Engineer: A helical tyrosine stands out at this site on the target, an HPt domain-containing protein from a Rhodospirillaceae bacterium. The binder is a nanobody, numbered sequentially rather than by an antibody scheme.

Target: MASEPGPAIDLDHLGIYTQGNRDLELELLTMFLPNAQGYVDAMAEQAEVVHDSEAWWMSAHSLKGVSLGVGAGQLAELAEAAELLRDGAAHRRQEQIAALRSALERVRRFVAELG

Starting nanobody: EVQLVESGGGLVQPGGSLRLSCTTSTSLSNINLLGWYRQAPGKQRELVASIVLSGKTAYADSMKGRFTISRDNARNTVFLEMNNLTTEDTAVYYCNALIFGGSSPGFDYWGQGTQVTVSS

The predicted pose of the binder on its target:
Amino acid sequence: MASEPGPAIDLDHLGIYTQGNRDLELELLTMFLPNAQGYVDAMAEQAEVVHDSEAWWMSAHSLKGVSLGVGAGQLAELAEAAELLRDGAAHRRQEQIAALRSALERVRRFVAELG
Amino acid sequence: EVQLVESGGGLVQPGGSLRLSCTTSTSLSNINLLGWYRQAPGKQRELVASIVLSGKTAYADSMKGRFTISRDNARNTVFLEMNNLTTEDTAVYYCNALIFGGSSPGFDYWGQGTQVTVSS
Repeated sequence: MASEPGPAIDLDHLGIYTQGNRDLELELLTMFLPNAQGYVDAMAEQAEVVHDSEAWWMSAHSLKGVSLGVGAGQLAELAEAAELLRDGAAHRRQEQIAALRSALERVRRFVAELG
Repeated sequence: EVQLVESGGGLVQPGGSLRLSCTTSTSLSNINLLGWYRQAPGKQRELVASIVLSGKTAYADSMKGRFTISRDNARNTVFLEMNNLTTEDTAVYYCNALIFGGSSPGFDYWGQGTQVTVSS
């Protein structure tokens, strides 16, 4: 394989705050997951019949920031791509939401296996 | 943008005590994790103590029993009480806040730091 996706969470990056303390890693990631889910759910609502491009961008931008912060690289990349879709075609935004949900589930499994 | 301002650092003799303060520009109820970190010259920044939104605390092993983190939600201030200081505690101490929600861009916020020097 030419490359594999990186880990769902870069624990070395998260180590800026945790220094490898597993209990602190779990507490931070357990707080992260519902916040990230909230941004994706908001974007899904905003991508339906009546699109609010500013609300879409704010949710994507916030998701990118927190994802970079905890080391969720795939989520951060997908959130950045979502920012660019604020004025794009509705079906592209819907496809992006599906990608974001898949990446978030990957993080959720990572966190479950960590604890 | 969230701002953090540390104070209370200074020069103290071995065996002495100091209390550091960190005042935040937002309500502490908006902050998921508050922490004190330190960095001595030539060393990596290390966790000293943290407190999560629920009030649960964590400490680095070497600080256990000597340092206490606490907060005053009404004054948007987090504290680090340091007792029985040694020269190995000499460092710049930083306050950090992690925020997962809200309208502000960014994830983590750091103060400018306050110098603690333990010297005879």

Analyst: That is the target's Y17, which meets both the framework and CDR3. Nearby, the target's L28, M31, F32, V66 and V70 form a hydrophobic patch, while its E27 faces CDR2. All structures and outcomes here are computed predictions, not measurements.

Engineer: If we introduce N96W in CDR3, should we expect the binder to improve?

Analyst: No, expect a decline. Tryptophan packs against target Y17, which asparagine only grazes, but the binder's Y37 and L98 lose their packing there. The large ring may displace useful contacts, even though new ones form.

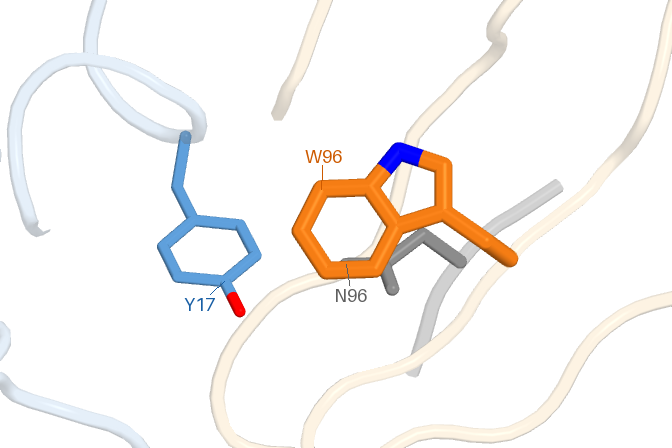
N96W beside target Y17, with the old side chain gray, the new one orange and the target blue. In every panel, a dashed line is a polar contact in that particular model; some don't hold up in repeat predictions, and the text doesn't count them.

Engineer: Rank N32T in CDR1 plus L98P in CDR3 against the current lead: which binds more strongly?

Analyst: The lead, still the starting design, is predicted to. The pose shifts, and while position 32 keeps target M31, position 98 loses target L28. Proline may distort the loop, but neither substitution is isolated.

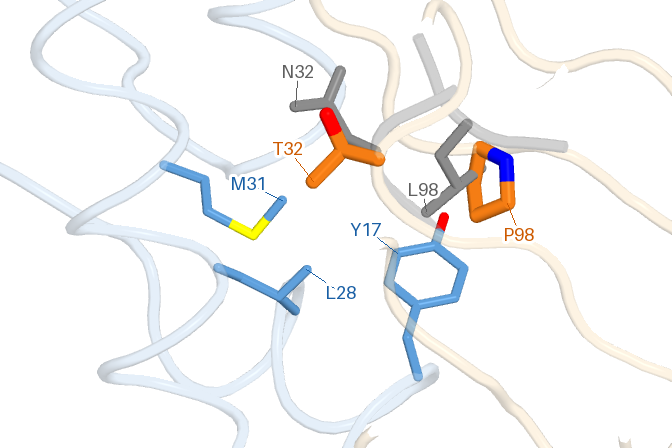
N32T and L98P near target Y17, L28 and M31, with the old binder laid onto the new pose.

Engineer: How would N32L with F107W in CDR3 change the interaction?

Analyst: It is predicted to weaken. L32 adds target L28, but W107 hardly reaches the target, whereas phenylalanine rests on its Y17, V66, G69 and V70. That loss is a plausible cause.

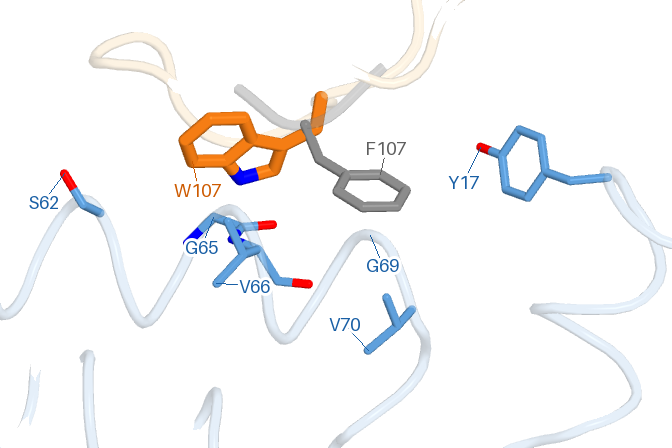
F107W near target Y17, V66, G69 and V70.

Engineer: Would G101L in CDR3 compromise the binder's hold?

Analyst: Unlikely; the modelled hold stays about the same. Glycine and leucine both just brush target N35 and Y39, so the added bulk seems to go unused.

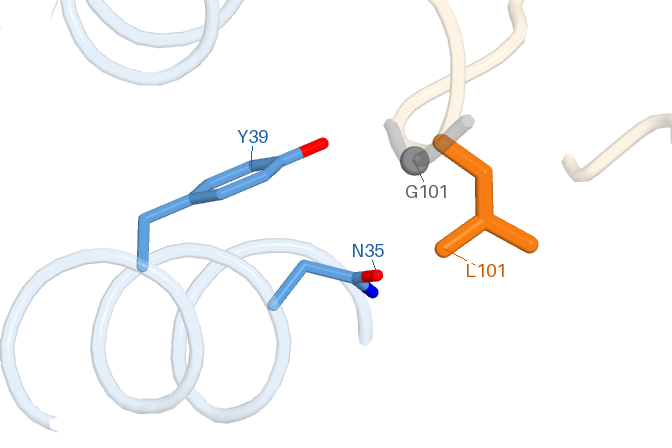
G101L beside target N35 and Y39.

Engineer: Your verdict on K56N in CDR2: tighter, looser or the same?

Analyst: Tighter, by prediction, and this becomes the current lead. A salt bridge to target E27 turns into a hydrogen bond. The shorter, less flexible amide may suit that spot, though the contacts alone don't explain the gain.

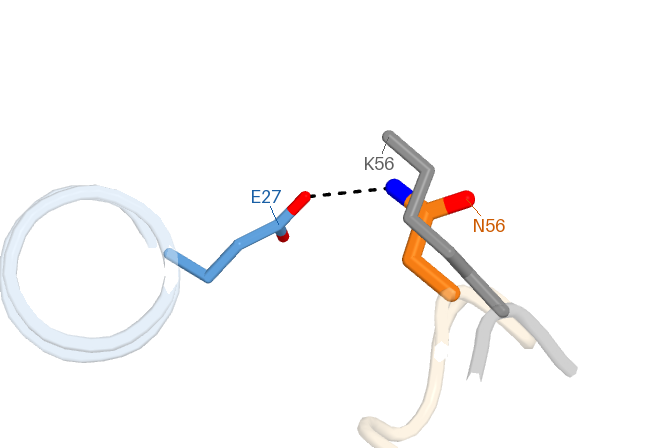
K56N beside target E27.

Engineer: Does L33P in CDR1 with L98F weaken or strengthen the association?

Analyst: It greatly weakens the predicted association. P33 keeps target L28, but F98 leaves target Y17 and L28 for G69, and the binder's F107 loses Y17 and G69. The two rings may compete for space, although proline could also contribute.

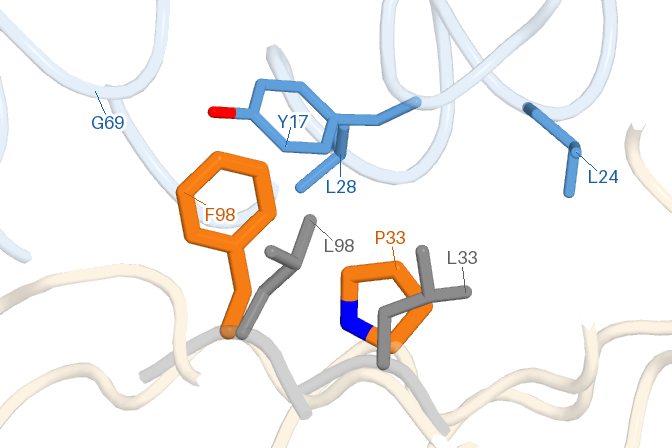
L33P and L98F near target Y17, L28 and G69.

Engineer: Should we expect an improvement from F107Y?

Analyst: No, a decline is expected. The ring keeps target G69 but trades Y17 and V70 for L68. The added hydroxyl probably fits poorly in phenylalanine's nonpolar seat.

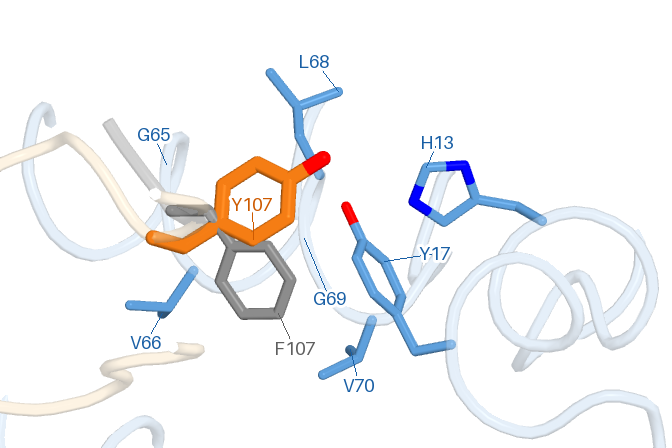
F107Y near target Y17, L68, G69 and V70.

Engineer: Which binds more strongly, the current lead or a design with F100S and G101M in CDR3?

Analyst: The lead, by a wide predicted margin. F100 spans target L28, M31, F32, N35 and V70, whereas serine offers only a backbone hydrogen bond to N35. M101 adds little, and the binder's F107 also loses its packing, suggesting that the hydrophobic core comes apart.

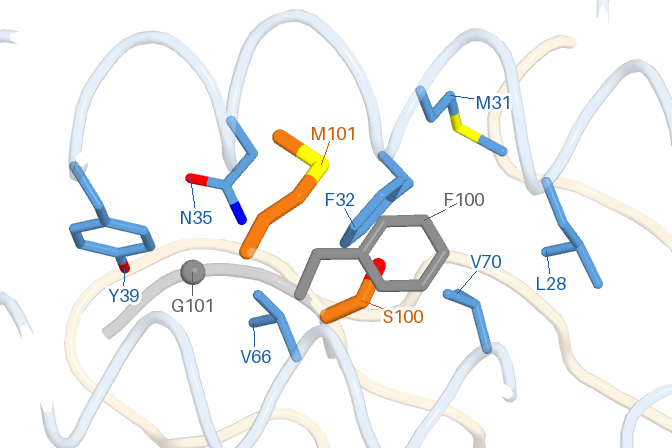
F100S and G101M near target L28, M31, F32 and N35.

Engineer: How would L98V change the interaction?

Analyst: Little change is predicted. The shorter valine gives up target L28 but keeps Y17, so reaching L28 from here seems dispensable.

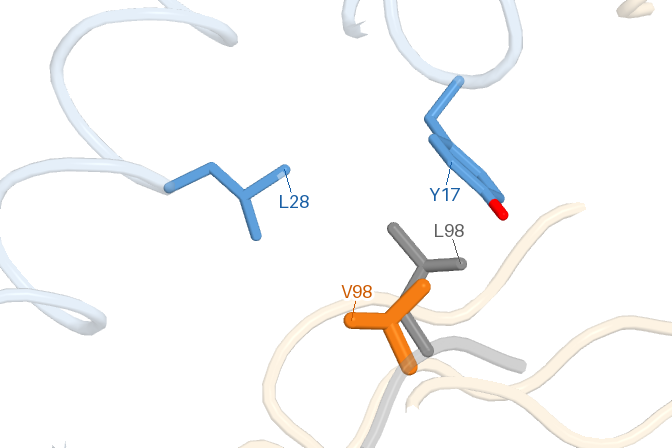
L98V beside target Y17 and L28.

Engineer: Is V52H in CDR2 likely to compromise the hold?

Analyst: Yes, severely, in the prediction. Both side chains lie against target E27 and M31, so the contacts don't explain it. A rigid, polar ring may be hard to accommodate there.

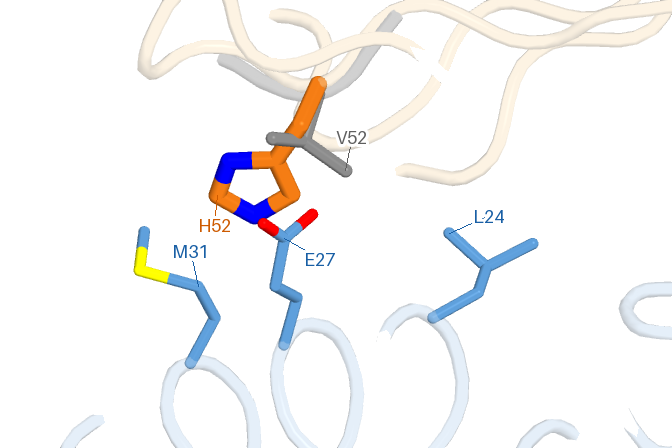
V52H near target L24, E27 and M31.

Engineer: Tighter, looser or the same with L98M and F100W?

Analyst: Much looser, as modelled. M98 loses target L28, and the binder's F107 loses target V70. W100 still covers the hydrophobic patch, so its bulk may be disturbing its neighbours, but the two substitutions' effects can't be separated.

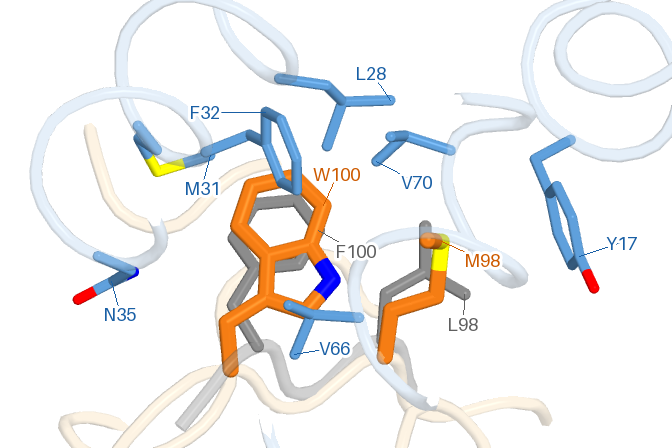
L98M and F100W near target Y17, L28, F32 and V70.

Engineer: Does L53I in CDR2, paired with L98V, weaken or strengthen the association?

Analyst: Neither, by prediction. I53 settles against target M31, while V98 again lets go of target L28 and the binder's Y37 loses its hydrogen bond to target Y17. Gains and losses may cancel.

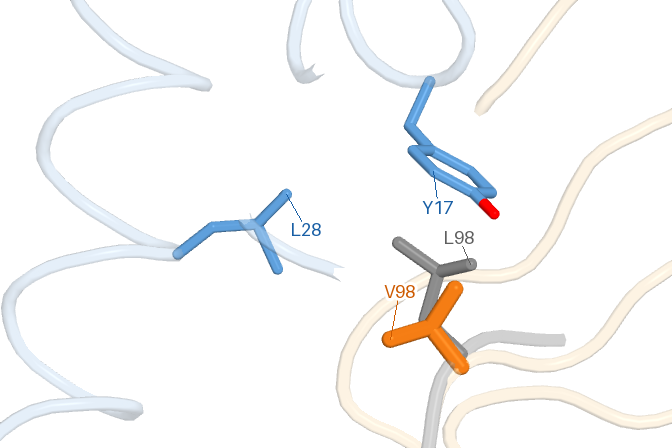
L98V in this pairing, beside target Y17 and L28.

Engineer: Should V52L with L53S improve the binder?

Analyst: No, expect no meaningful change. L52 adds target L24 to E27 and M31, and position 53 still only skims target M31. Since leucine is tolerated at 52 here, size alone probably doesn't explain the histidine result.

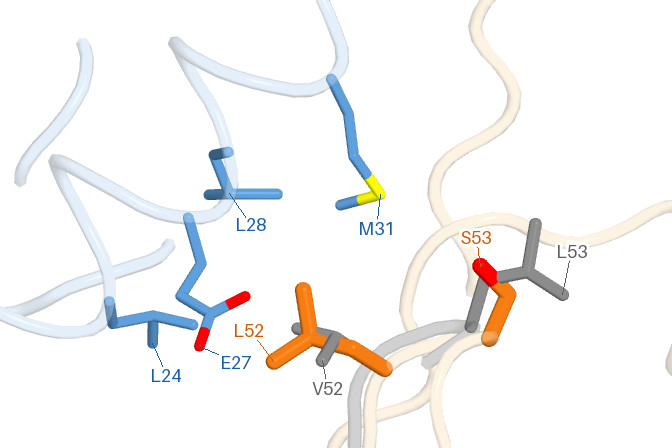
V52L and L53S near target L24, E27 and M31.

Engineer: How does F107I rank against the current lead?

Analyst: The lead is predicted to bind more strongly. Isoleucine meets target G65 and G69 but misses Y17 and V70. Being hydrophobic is apparently not enough without phenylalanine's shape.

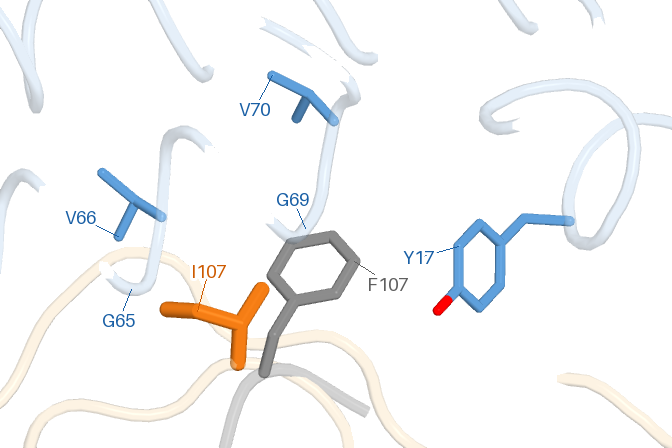
F107I near target Y17, G65, G69 and V70.

Engineer: What would V52G, together with P105G in CDR3, do to the interaction?

Analyst: It is predicted to strengthen it, and both join K56N in the current lead. G52 gives up packing against target E27 and M31, while position 105 stays peripheral. The binder's L33 gains target Y17 and L24, and its S50 replaces Y37 in hydrogen bonding to Y17's backbone. The glycines may let the loops settle differently, but neither earns the credit alone.

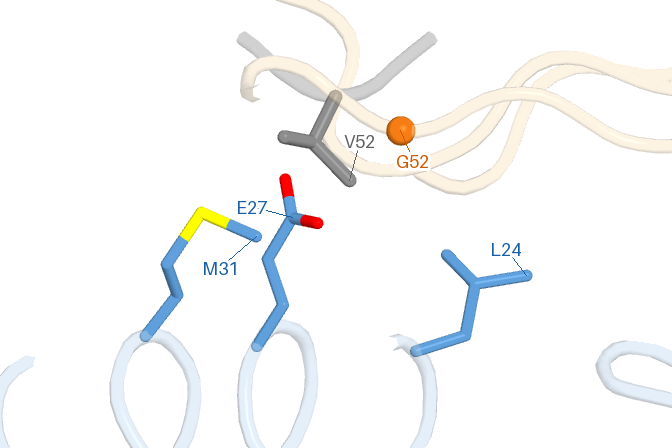
V52G near target L24, E27 and M31.

Engineer: Would G102L in CDR3 compromise the hold?

Analyst: Unlikely; the computed hold is about the same. Like glycine, leucine makes only glancing contact with target Y39 and S62.

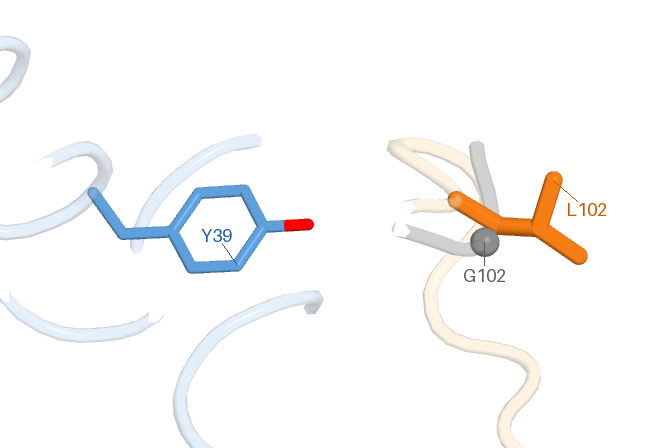
G102L beside target Y39.

Engineer: What is the verdict on S54G in CDR2 with F107L?

Analyst: Looser, by prediction. Position 54 keeps its backbone hydrogen bond to target E27, but L107 loses target Y17 and V70, echoing the other replacements of F107.

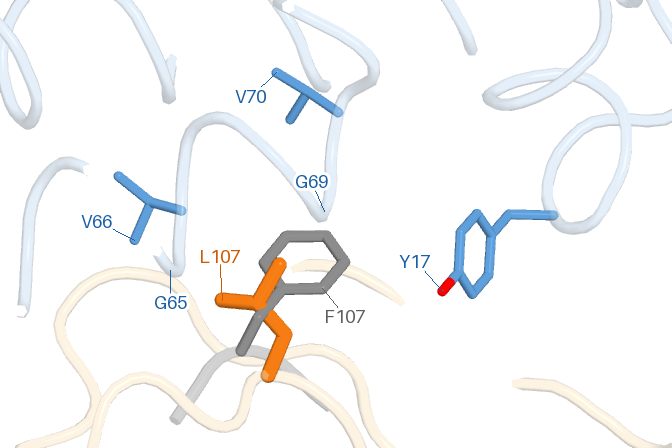
F107L near target Y17, V66, G69 and V70.

Engineer: Does S54G with S103R in CDR3 weaken or strengthen the association?

Analyst: Neither, as modelled. The backbone bond to target E27 survives, and arginine, like serine, scarcely reaches target M58 and S62. Tolerance of S54G here points toward F107L as the cause of the previous decline.

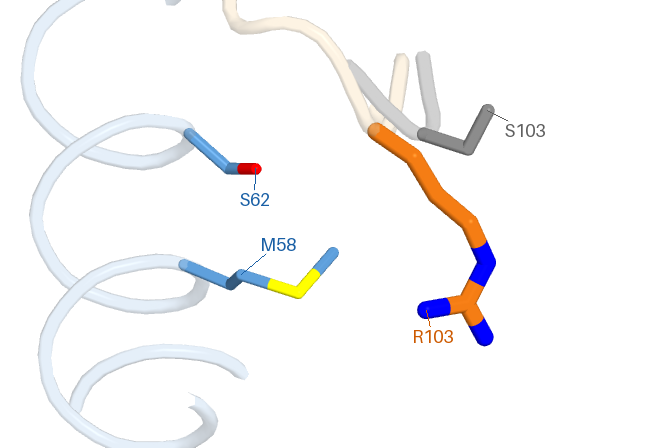
S103R near target M58 and S62.

Engineer: Which design comes out best overall?

Analyst: The one carrying V52G, K56N and P105G. It is predicted to bind far better than the start, with moderate confidence in its modelled interface.

Final nanobody: EVQLVESGGGLVQPGGSLRLSCTTSTSLSNINLLGWYRQAPGKQRELVASIGLSGNTAYADSMKGRFTISRDNARNTVFLEMNNLTTEDTAVYYCNALIFGGSSGGFDYWGQGTQVTVSS

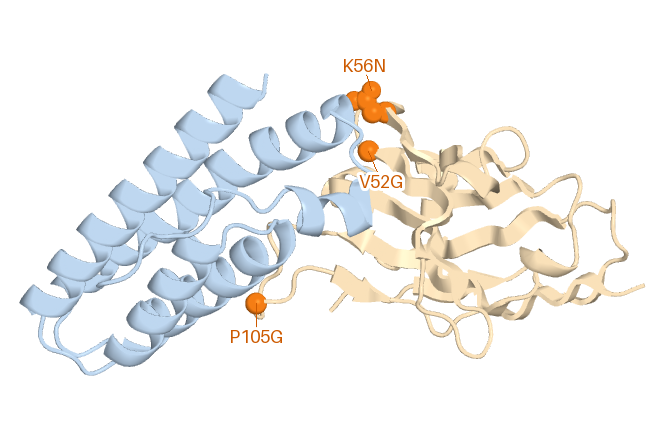
The final complex, with the target pale blue, the binder pale orange and the substituted positions as orange spheres.

Engineer: So what does this target want from a binder?

Analyst: The predictions favor phenylalanine at binder positions 100 and 107, the first covering the target's hydrophobic patch and the second spanning its Y17, V66, G69 and V70. Aliphatic side chains at binder 33 and 98 support them around target Y17, with valine tolerated at 98, and binder S50 bonds to that tyrosine's backbone.

For target E27, they favor a neutral asparagine at binder 56 over lysine, alongside backbone hydrogen bonds involving binder 53 and 54. Glycines at 52 and 105 are favored as a pair, while larger side chains at 101 to 103 bring no evident gain.

They argue against replacing either phenylalanine, or placing tryptophan at 96 or histidine at 52. Designs with proline at 33 or 98 also fare worse, though each carries a second substitution.